The target was the bacterial UPF0235 protein UR66_C0005G0007: MRIYARVIARSSRNEIKKMGEGDYKIKVTAPPVDGEANEMLIKILAKYFGVAKNAVNIVGGKSAKIKMIDILK

Starting antibody Fv, with heavy (HC) and light (LC) chains each numbered sequentially: VH: EVQLVQSGAEVKKPGSSVKVSCKASGYTFTDYYMHWVRQAPGQGLEWIGEIDPESGKTKYNQKFKDRATLTVDKSTSTAYMELSSLRSEDTAVYYCAREILDDPILMLDVWGQGTLVTVSS VL: DIQMTQSPSSVSASVGDRVTITCKASQSIRNFLAWYQQKPGKSPKLLIYKVGNLASGVPSRFSDSGSGTDFTLTISSLQPEDFATYFCQQGLEDYLTFGGGTKVEIK

Predicted starting complex, target first:
Amino acid sequence: MRIYARVIARSSRNEIKKMGEGDYKIKVTAPPVDGEANEMLIKILAKYFGVAKNAVNIVGGKSAKIKMIDILK
Amino acid sequence: EVQLVQSGAEVKKPGSSVKVSCKASGYTFTDYYMHWVRQAPGQGLEWIGEIDPESGKTKYNQKFKDRATLTVDKSTSTAYMELSSLRSEDTAVYYCAREILDDPILMLDVWGQGTLVTVSS
Amino acid sequence: DIQMTQSPSSVSASVGDRVTITCKASQSIRNFLAWYQQKPGKSPKLLIYKVGNLASGVPSRFSDSGSGTDFTLTISSLQPEDFATYFCQQGLEDYLTFGGGTKVEIK
Repeated sequence: MRIYARVIARSSRNEIKKMGEGDYKIKVTAPPVDGEANEMLIKILAKYFGVAKNAVNIVGGKSAKIKMIDILK
Repeated sequence: EVQLVQSGAEVKKPGSSVKVSCKASGYTFTDYYMHWVRQAPGQGLEWIGEIDPESGKTKYNQKFKDRATLTVDKSTSTAYMELSSLRSEDTAVYYCAREILDDPILMLDVWGQGTLVTVSS
Repeated sequence: DIQMTQSPSSVSASVGDRVTITCKASQSIRNFLAWYQQKPGKSPKLLIYKVGNLASGVPSRFSDSGSGTDFTLTISSLQPEDFATYFCQQGLEDYLTFGGGTKVEIK
């Protein structure tokens, strides 16, 4: 399935909030530097959807505020 | 109660620079991205760029990246847009606008009143 | 970047008319669209976002529809205060882009 996630880095806590069908606002504690926020995002989503990390793929917007993410269930 | 109040109109000569201010009130300034958008007379809206007031990190429209500079002063809750090497085509109303926090969409929920910058010899 | 094409550029209409404005994105933005109203001499004001979400204080005569690339704004019964310019904006990519605007004028 494909979701759209707005990612907010440098947050005090990791948090995931569903904002609508396929729409998420996700806070990560990692800084917004390349790879760190995305790696933490993958971990949060894998836990949230109950899948392996390799089932979570950022397929668009890797350096953007809104990321397009495929989840294999 | 959320307000963005911009500096007054400016008349500039070609080749000079302008710095427009945008003072925010009624909300936590560092929580919201600030955008700058311009509108030439009788024309549409053109995005200049954005700044994260917390980090100072910026993104620019490629058209402006060599001439526009976005900055903030956290202590006064004020955003600034500086445009250099002005030409007559830069005559426009310049807006600051706040990006919404409570939805994933990248939209501008509060706008400043606009600052007319006129570039003429 | 995602280009937004808006039509028509102007509409002449009377009070009570139904007005429709279309907006097309150069690639899918799903429903990440915003509509703004701008009255002469004023800054833009948010009307509707993410298709179907009216901003606070916006009258119910304003509605929109669409997904993907094709979107429509409708004013069901035009009022005197609705004579303005309307802009669409894609809110998916960080590089914000706007439609060219539609000026709704008195016939």

All structures and shifts in binding were computed predictions, and none was checked by experiment.

Round 1 changed LC phenylalanine 32 to leucine, and predicted affinity was far lower. The ring had rested against target Tyr4 and Ile66, whereas the variant could not be placed reliably on the target. Leucine is also hydrophobic, so the size or flat face of the ring probably mattered. The starting design remained the incumbent.

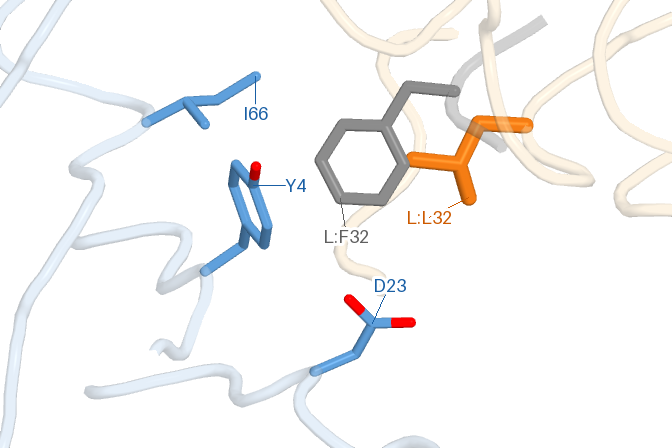
LC phenylalanine 32 (gray) to leucine (orange), with target Tyr4, Asp23 and Ile66 in blue. Each close-up shows one of several predicted models, with close polar atoms joined by dashes; only those that persist from model to model count as bonds in the text.

Round 2 paired HC proline 104 to lysine with LC glycine 91 to phenylalanine, and ranked far lower. The proline had lain against target Met19, and the glycine had grazed target Ile66. No dependable complex emerged. The new charge or the bulky ring could have been responsible, and neither was kept.

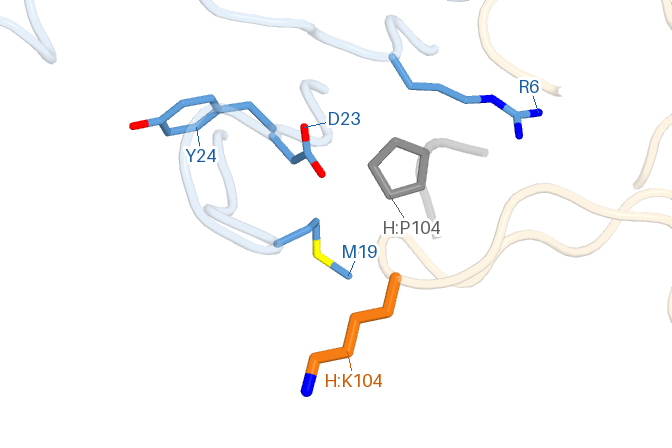
HC proline 104 to lysine, overlaid on the earlier pose, with target Arg6, Met19 and Asp23.

In round 3, HC tyrosine 33 to aspartate and HC aspartate 52 to tyrosine improved predicted binding. HC position 33 traded packing against target Lys65 for a salt bridge to it, while HC position 52 had no lasting contact in either form. HC Pro104 gained packing and a backbone hydrogen bond with target Arg6, and LC Arg30 bonded to the backbone of target Glu21. Neither replacement could be credited alone, and both entered the incumbent.

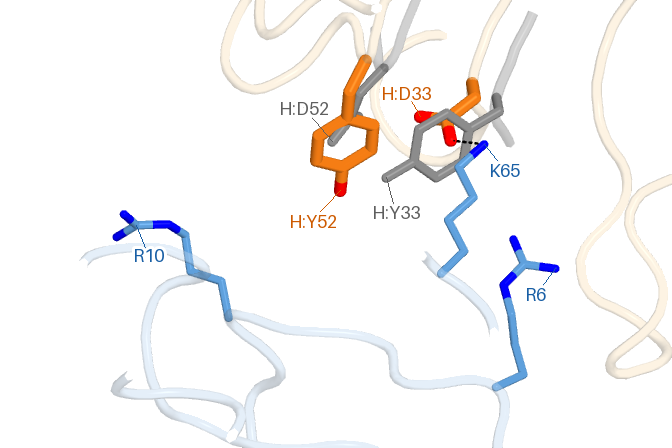
HC tyrosine 33 to aspartate and aspartate 52 to tyrosine, with target Arg6, Arg10 and Lys65.

Round 4, HC aspartate 103 to tyrosine, ranked higher and was carried forward. Both side chains only brushed target Arg6, so direct contact did not explain the gain. The surrounding loop seemed to resettle: HC Ile100 took over a backbone hydrogen bond to target Arg6 from HC Pro104, which shifted its packing from that arginine to target Asp23. HC Leu101 lost its backbone bond to target Lys25.

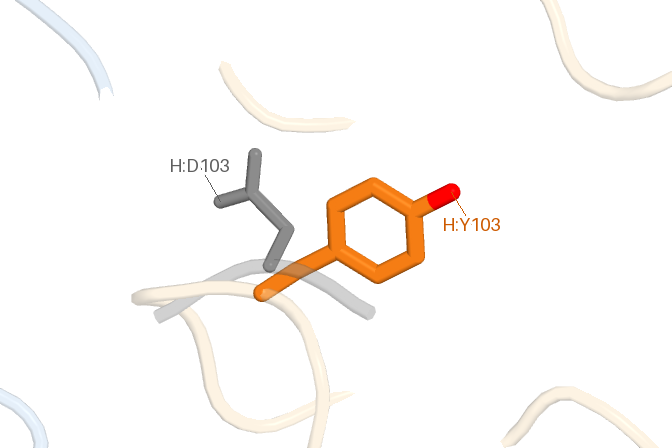
HC aspartate 103 to tyrosine, with no target residue near enough to draw.

Round 5 combined HC lysine 59 to aspartate, HC glutamate 99 to arginine and HC isoleucine 105 to leucine, and predicted binding was greatly reduced. The lysine had bonded to the backbone of target Ser63, the glutamate had formed salt bridges with target Arg6 and Lys65, and the isoleucine had made only slight contact. The variant had no trustworthy pose. An arginine facing two positive residues plausibly caused repulsion, though it was not tested alone.

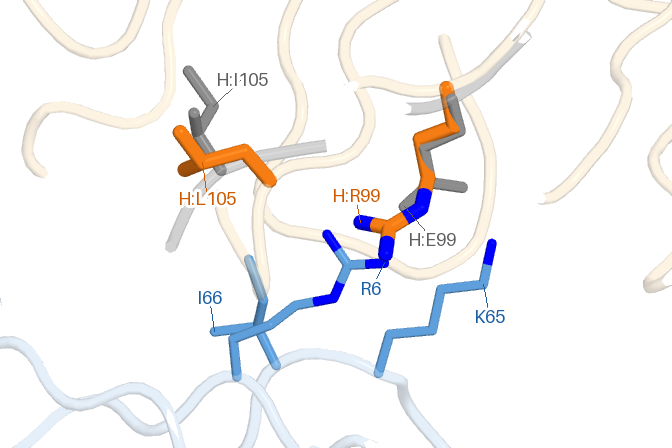
HC glutamate 99 to arginine and isoleucine 105 to leucine, overlaid on the earlier pose, with target Arg6, Lys65 and Ile66.

With HC leucine 106 to valine, LC arginine 30 to asparagine and LC lysine 50 to tyrosine, round 6 ranked far lower. The shorter valine scarcely reached target Lys65 and Ile66, where leucine had packed. Both LC salt bridges to target Asp23 became hydrogen bonds, and the HC Ile100 and Pro104 contacts gained in round 4 disappeared. Looser packing and weaker charge pairing may both have contributed.

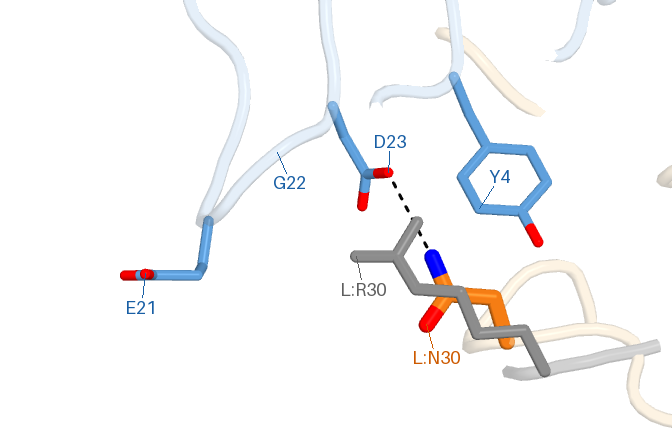
LC arginine 30 to asparagine, with target Tyr4, Glu21 and Asp23.

Round 7 made HC proline 104 to isoleucine and HC leucine 106 to phenylalanine together, and predicted affinity was much lower. The proline had sat against target Met19 and Asp23, and the leucine against target Lys65 and Ile66. Phenylalanine may have been too large for that space, but without a reliable model the cause stayed uncertain.

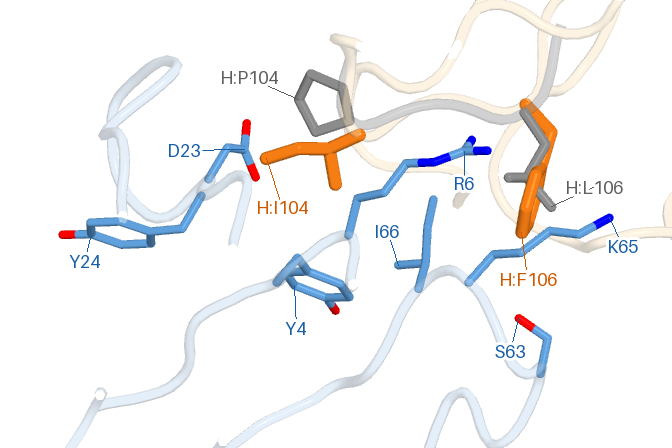
HC proline 104 to isoleucine and leucine 106 to phenylalanine, with target Tyr4, Arg6, Asp23, Lys65 and Ile66.

In round 8, HC lysine 59 to leucine left predicted binding essentially unchanged. The hydrogen bond to the backbone of target Ser63 vanished with no stable contact in its place, suggesting that it had contributed little. The incumbent kept its lysine.

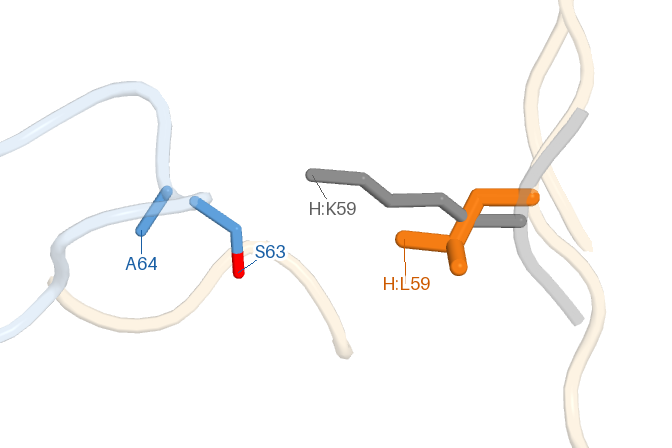
HC lysine 59 to leucine, with target Ser63 and Ala64.

Round 9 introduced HC histidine 35 to tryptophan and HC glutamate 99 to tyrosine, and ranked far below the incumbent. The histidine had only skimmed target Lys65, while the glutamate had paired with both that lysine and target Arg6. No convincing pose was found, perhaps because the negative charge was gone or because two large rings crowded the site.

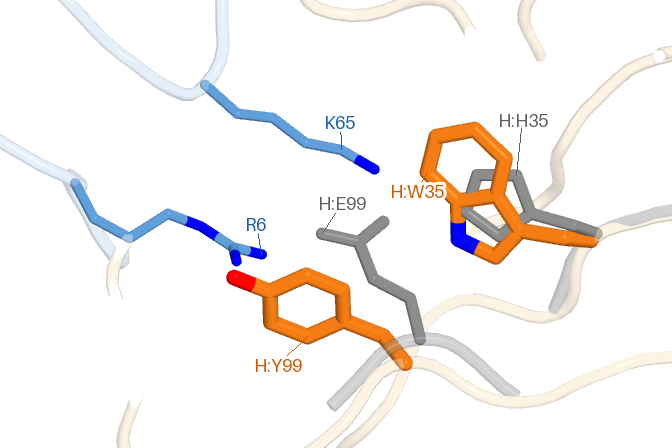
HC histidine 35 to tryptophan and glutamate 99 to tyrosine, overlaid on the earlier pose, with target Arg6 and Lys65.

The replacements in round 10, HC aspartate 102 to glycine, HC proline 104 to glutamine and LC aspartate 94 to lysine, sharply reduced predicted binding. HC Asp102 had lightly touched target Met19 and Lys25, and HC Pro104 had packed against target Met19 and Asp23. LC Asp94 had lain against target Ala64 and Lys65, bonding to the latter's backbone. The variant's placement was uncertain; a floppier HC loop or repulsion between the lysines were possible causes.

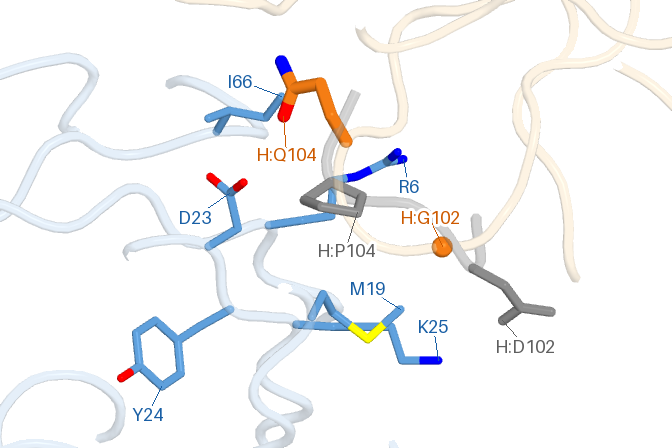
HC aspartate 102 to glycine and proline 104 to glutamine, overlaid on the earlier pose, with target Met19, Asp23 and Lys25.

Round 11 changed LC arginine 30 to leucine and LC aspartate 94 to glutamate, giving far lower predicted affinity and no credible complex. The arginine had packed against target Tyr4 and formed a salt bridge with target Asp23, which leucine could not do. Glutamate preserved the charge at LC position 94, but its extra length may have spoiled the bond to the backbone of target Lys65.

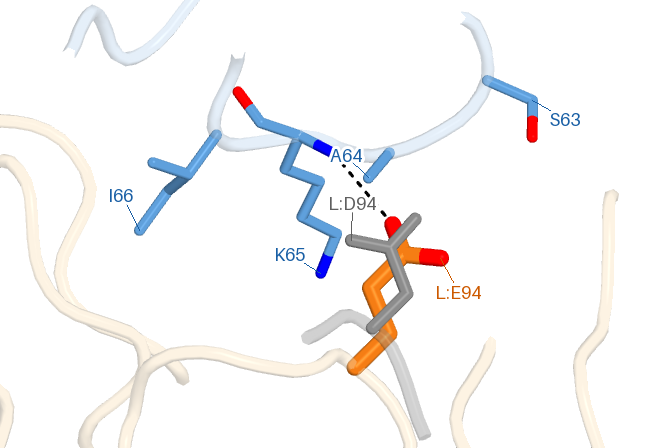
LC aspartate 94 to glutamate, with target Ala64, Lys65 and Ile66.

Round 12, HC serine 55 to lysine with HC proline 104 to isoleucine, ranked higher and became the incumbent. HC position 55 held no steady contact before or after. Isoleucine gave up the proline's contact with target Met19 and packed against target Tyr4, Arg6 and Asp23, while HC Tyr103 gained a backbone hydrogen bond to that arginine. The contacts pointed toward isoleucine without isolating it, and made the phenylalanine the likelier problem in round 7.

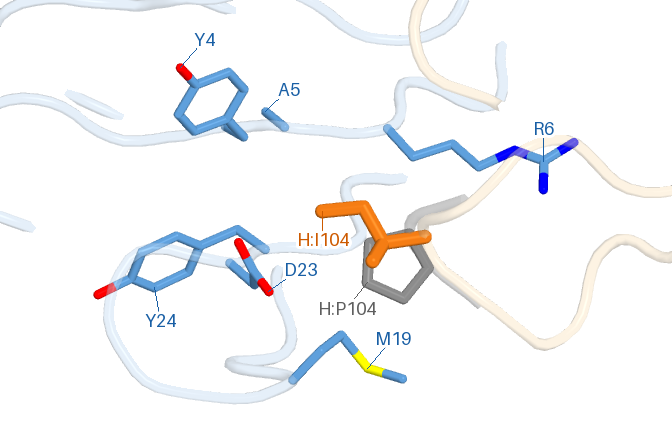
HC proline 104 to isoleucine, with target Tyr4, Arg6, Met19 and Asp23.

In round 13, HC tyrosine 103 to phenylalanine and LC phenylalanine 32 to tyrosine reduced predicted binding. HC position 103 retained its backbone bond to target Arg6. The LC ring still met target Ile66, but left target Tyr4 to pack against and hydrogen-bond with target Asp23. That polar contact may have been a poor exchange for aromatic packing, although the HC replacement could also have mattered.

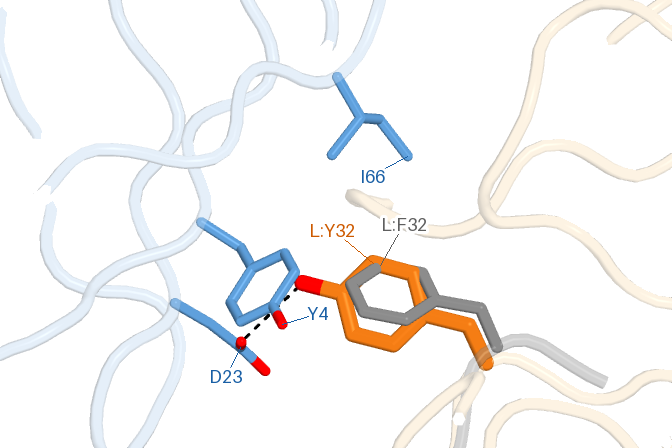
LC phenylalanine 32 to tyrosine, with target Tyr4, Asp23 and Ile66.

Round 14 changed only HC leucine 106 to asparagine, and predicted affinity was far lower. Leucine had nestled against target Lys65 and Ile66, and the variant yielded no reliable pose. A small polar amide probably suited this nonpolar surface badly. Together with the valine and phenylalanine variants, this suggested a need for both hydrophobicity and a particular shape.

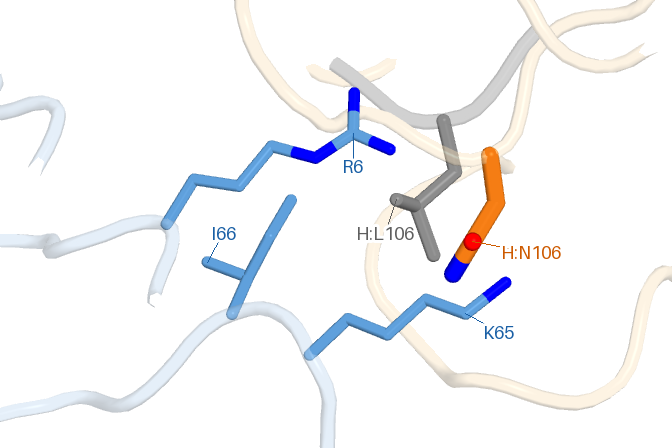
HC leucine 106 to asparagine, overlaid on the earlier pose, with target Arg6, Lys65 and Ile66.

Round 15 combined HC aspartate 33 to tyrosine, HC lysine 55 to aspartate and HC tyrosine 103 to glutamate, and predicted binding improved. HC Asp33 had by then formed salt bridges with target Arg10 and Lys65; the returning tyrosine simply packed against the lysine, so those bridges appeared dispensable. HC Asp55 grazed target Pro32, and HC Glu103 kept the backbone bond to target Arg6. Target Lys25 gained a salt bridge from HC Asp102 and a backbone hydrogen bond from HC Leu101. A more negative binder may have suited this basic surface, and all three replacements were kept.

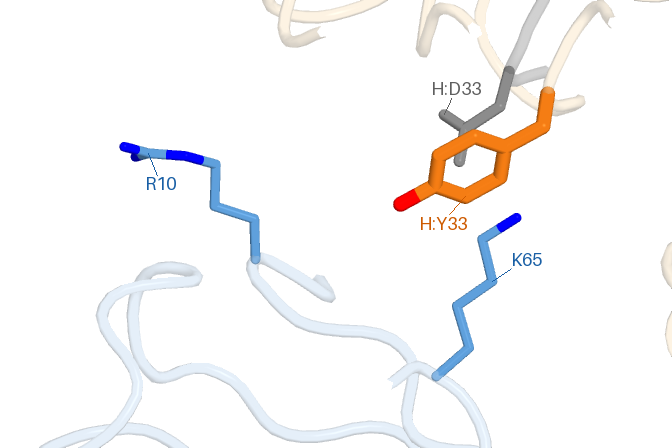
HC aspartate 33 to tyrosine, with target Arg10 and Lys65.

Round 16, LC leucine 92 to isoleucine with LC aspartate 94 to isoleucine, ranked far lower. LC Ile92, branching closer to the backbone, hardly reached target Tyr4 and Ile66, where leucine had packed. LC Ile94 still lay against target Lys65, but lost the bond to its backbone and the contact with target Ala64. A backbone bond from HC Ile105 to target Arg6 also disappeared. Either replacement could have loosened the fit.

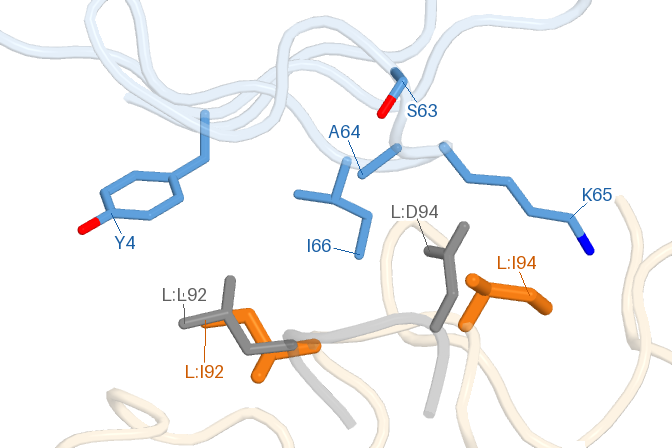
LC leucine 92 and aspartate 94, each to isoleucine, with target Tyr4, Ala64, Lys65 and Ile66.

The round 15 design was the best overall and ranked far higher than the start, differing from it by HC Tyr52, Asp55, Glu103 and Ile104: VH: EVQLVQSGAEVKKPGSSVKVSCKASGYTFTDYYMHWVRQAPGQGLEWIGEIYPEDGKTKYNQKFKDRATLTVDKSTSTAYMELSSLRSEDTAVYYCAREILDEIILMLDVWGQGTLVTVSS VL: DIQMTQSPSSVSASVGDRVTITCKASQSIRNFLAWYQQKPGKSPKLLIYKVGNLASGVPSRFSDSGSGTDFTLTISSLQPEDFATYFCQQGLEDYLTFGGGTKVEIK

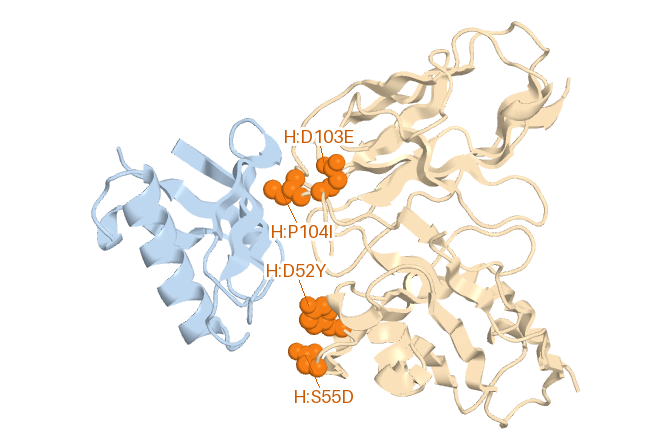
The final complex, with the target pale blue, the binder pale orange and side chains that differ from the start as orange spheres.

Overall, the predictions favored matched charges around a closely fitted hydrophobic patch. On the acidic side, HC Glu99 paired with target Arg6 and Lys65, HC Glu50 with target Lys65, and HC Asp102 with target Lys25. Basic LC Arg30 and Lys50 met target Asp23. Packing around target Tyr4, Lys65 and Ile66 came from aromatic LC Phe32 and HC Tyr33 and from aliphatic LC Leu92, HC Ile104 and HC Leu106. The backbone of the third HC loop bonded to target Arg6 and Lys25, and short, polar LC Asp94 to the backbone of target Lys65.

HC positions 33, 52, 55, 59 and 103 tolerated change. The predictions disfavored losing the ring at LC position 32 or making HC position 106 polar. On the less direct evidence of combined replacements, they also argued against removing the charges at HC position 99 and LC positions 30 and 50, or reshaping LC Leu92, LC Asp94 and HC Leu106, even conservatively.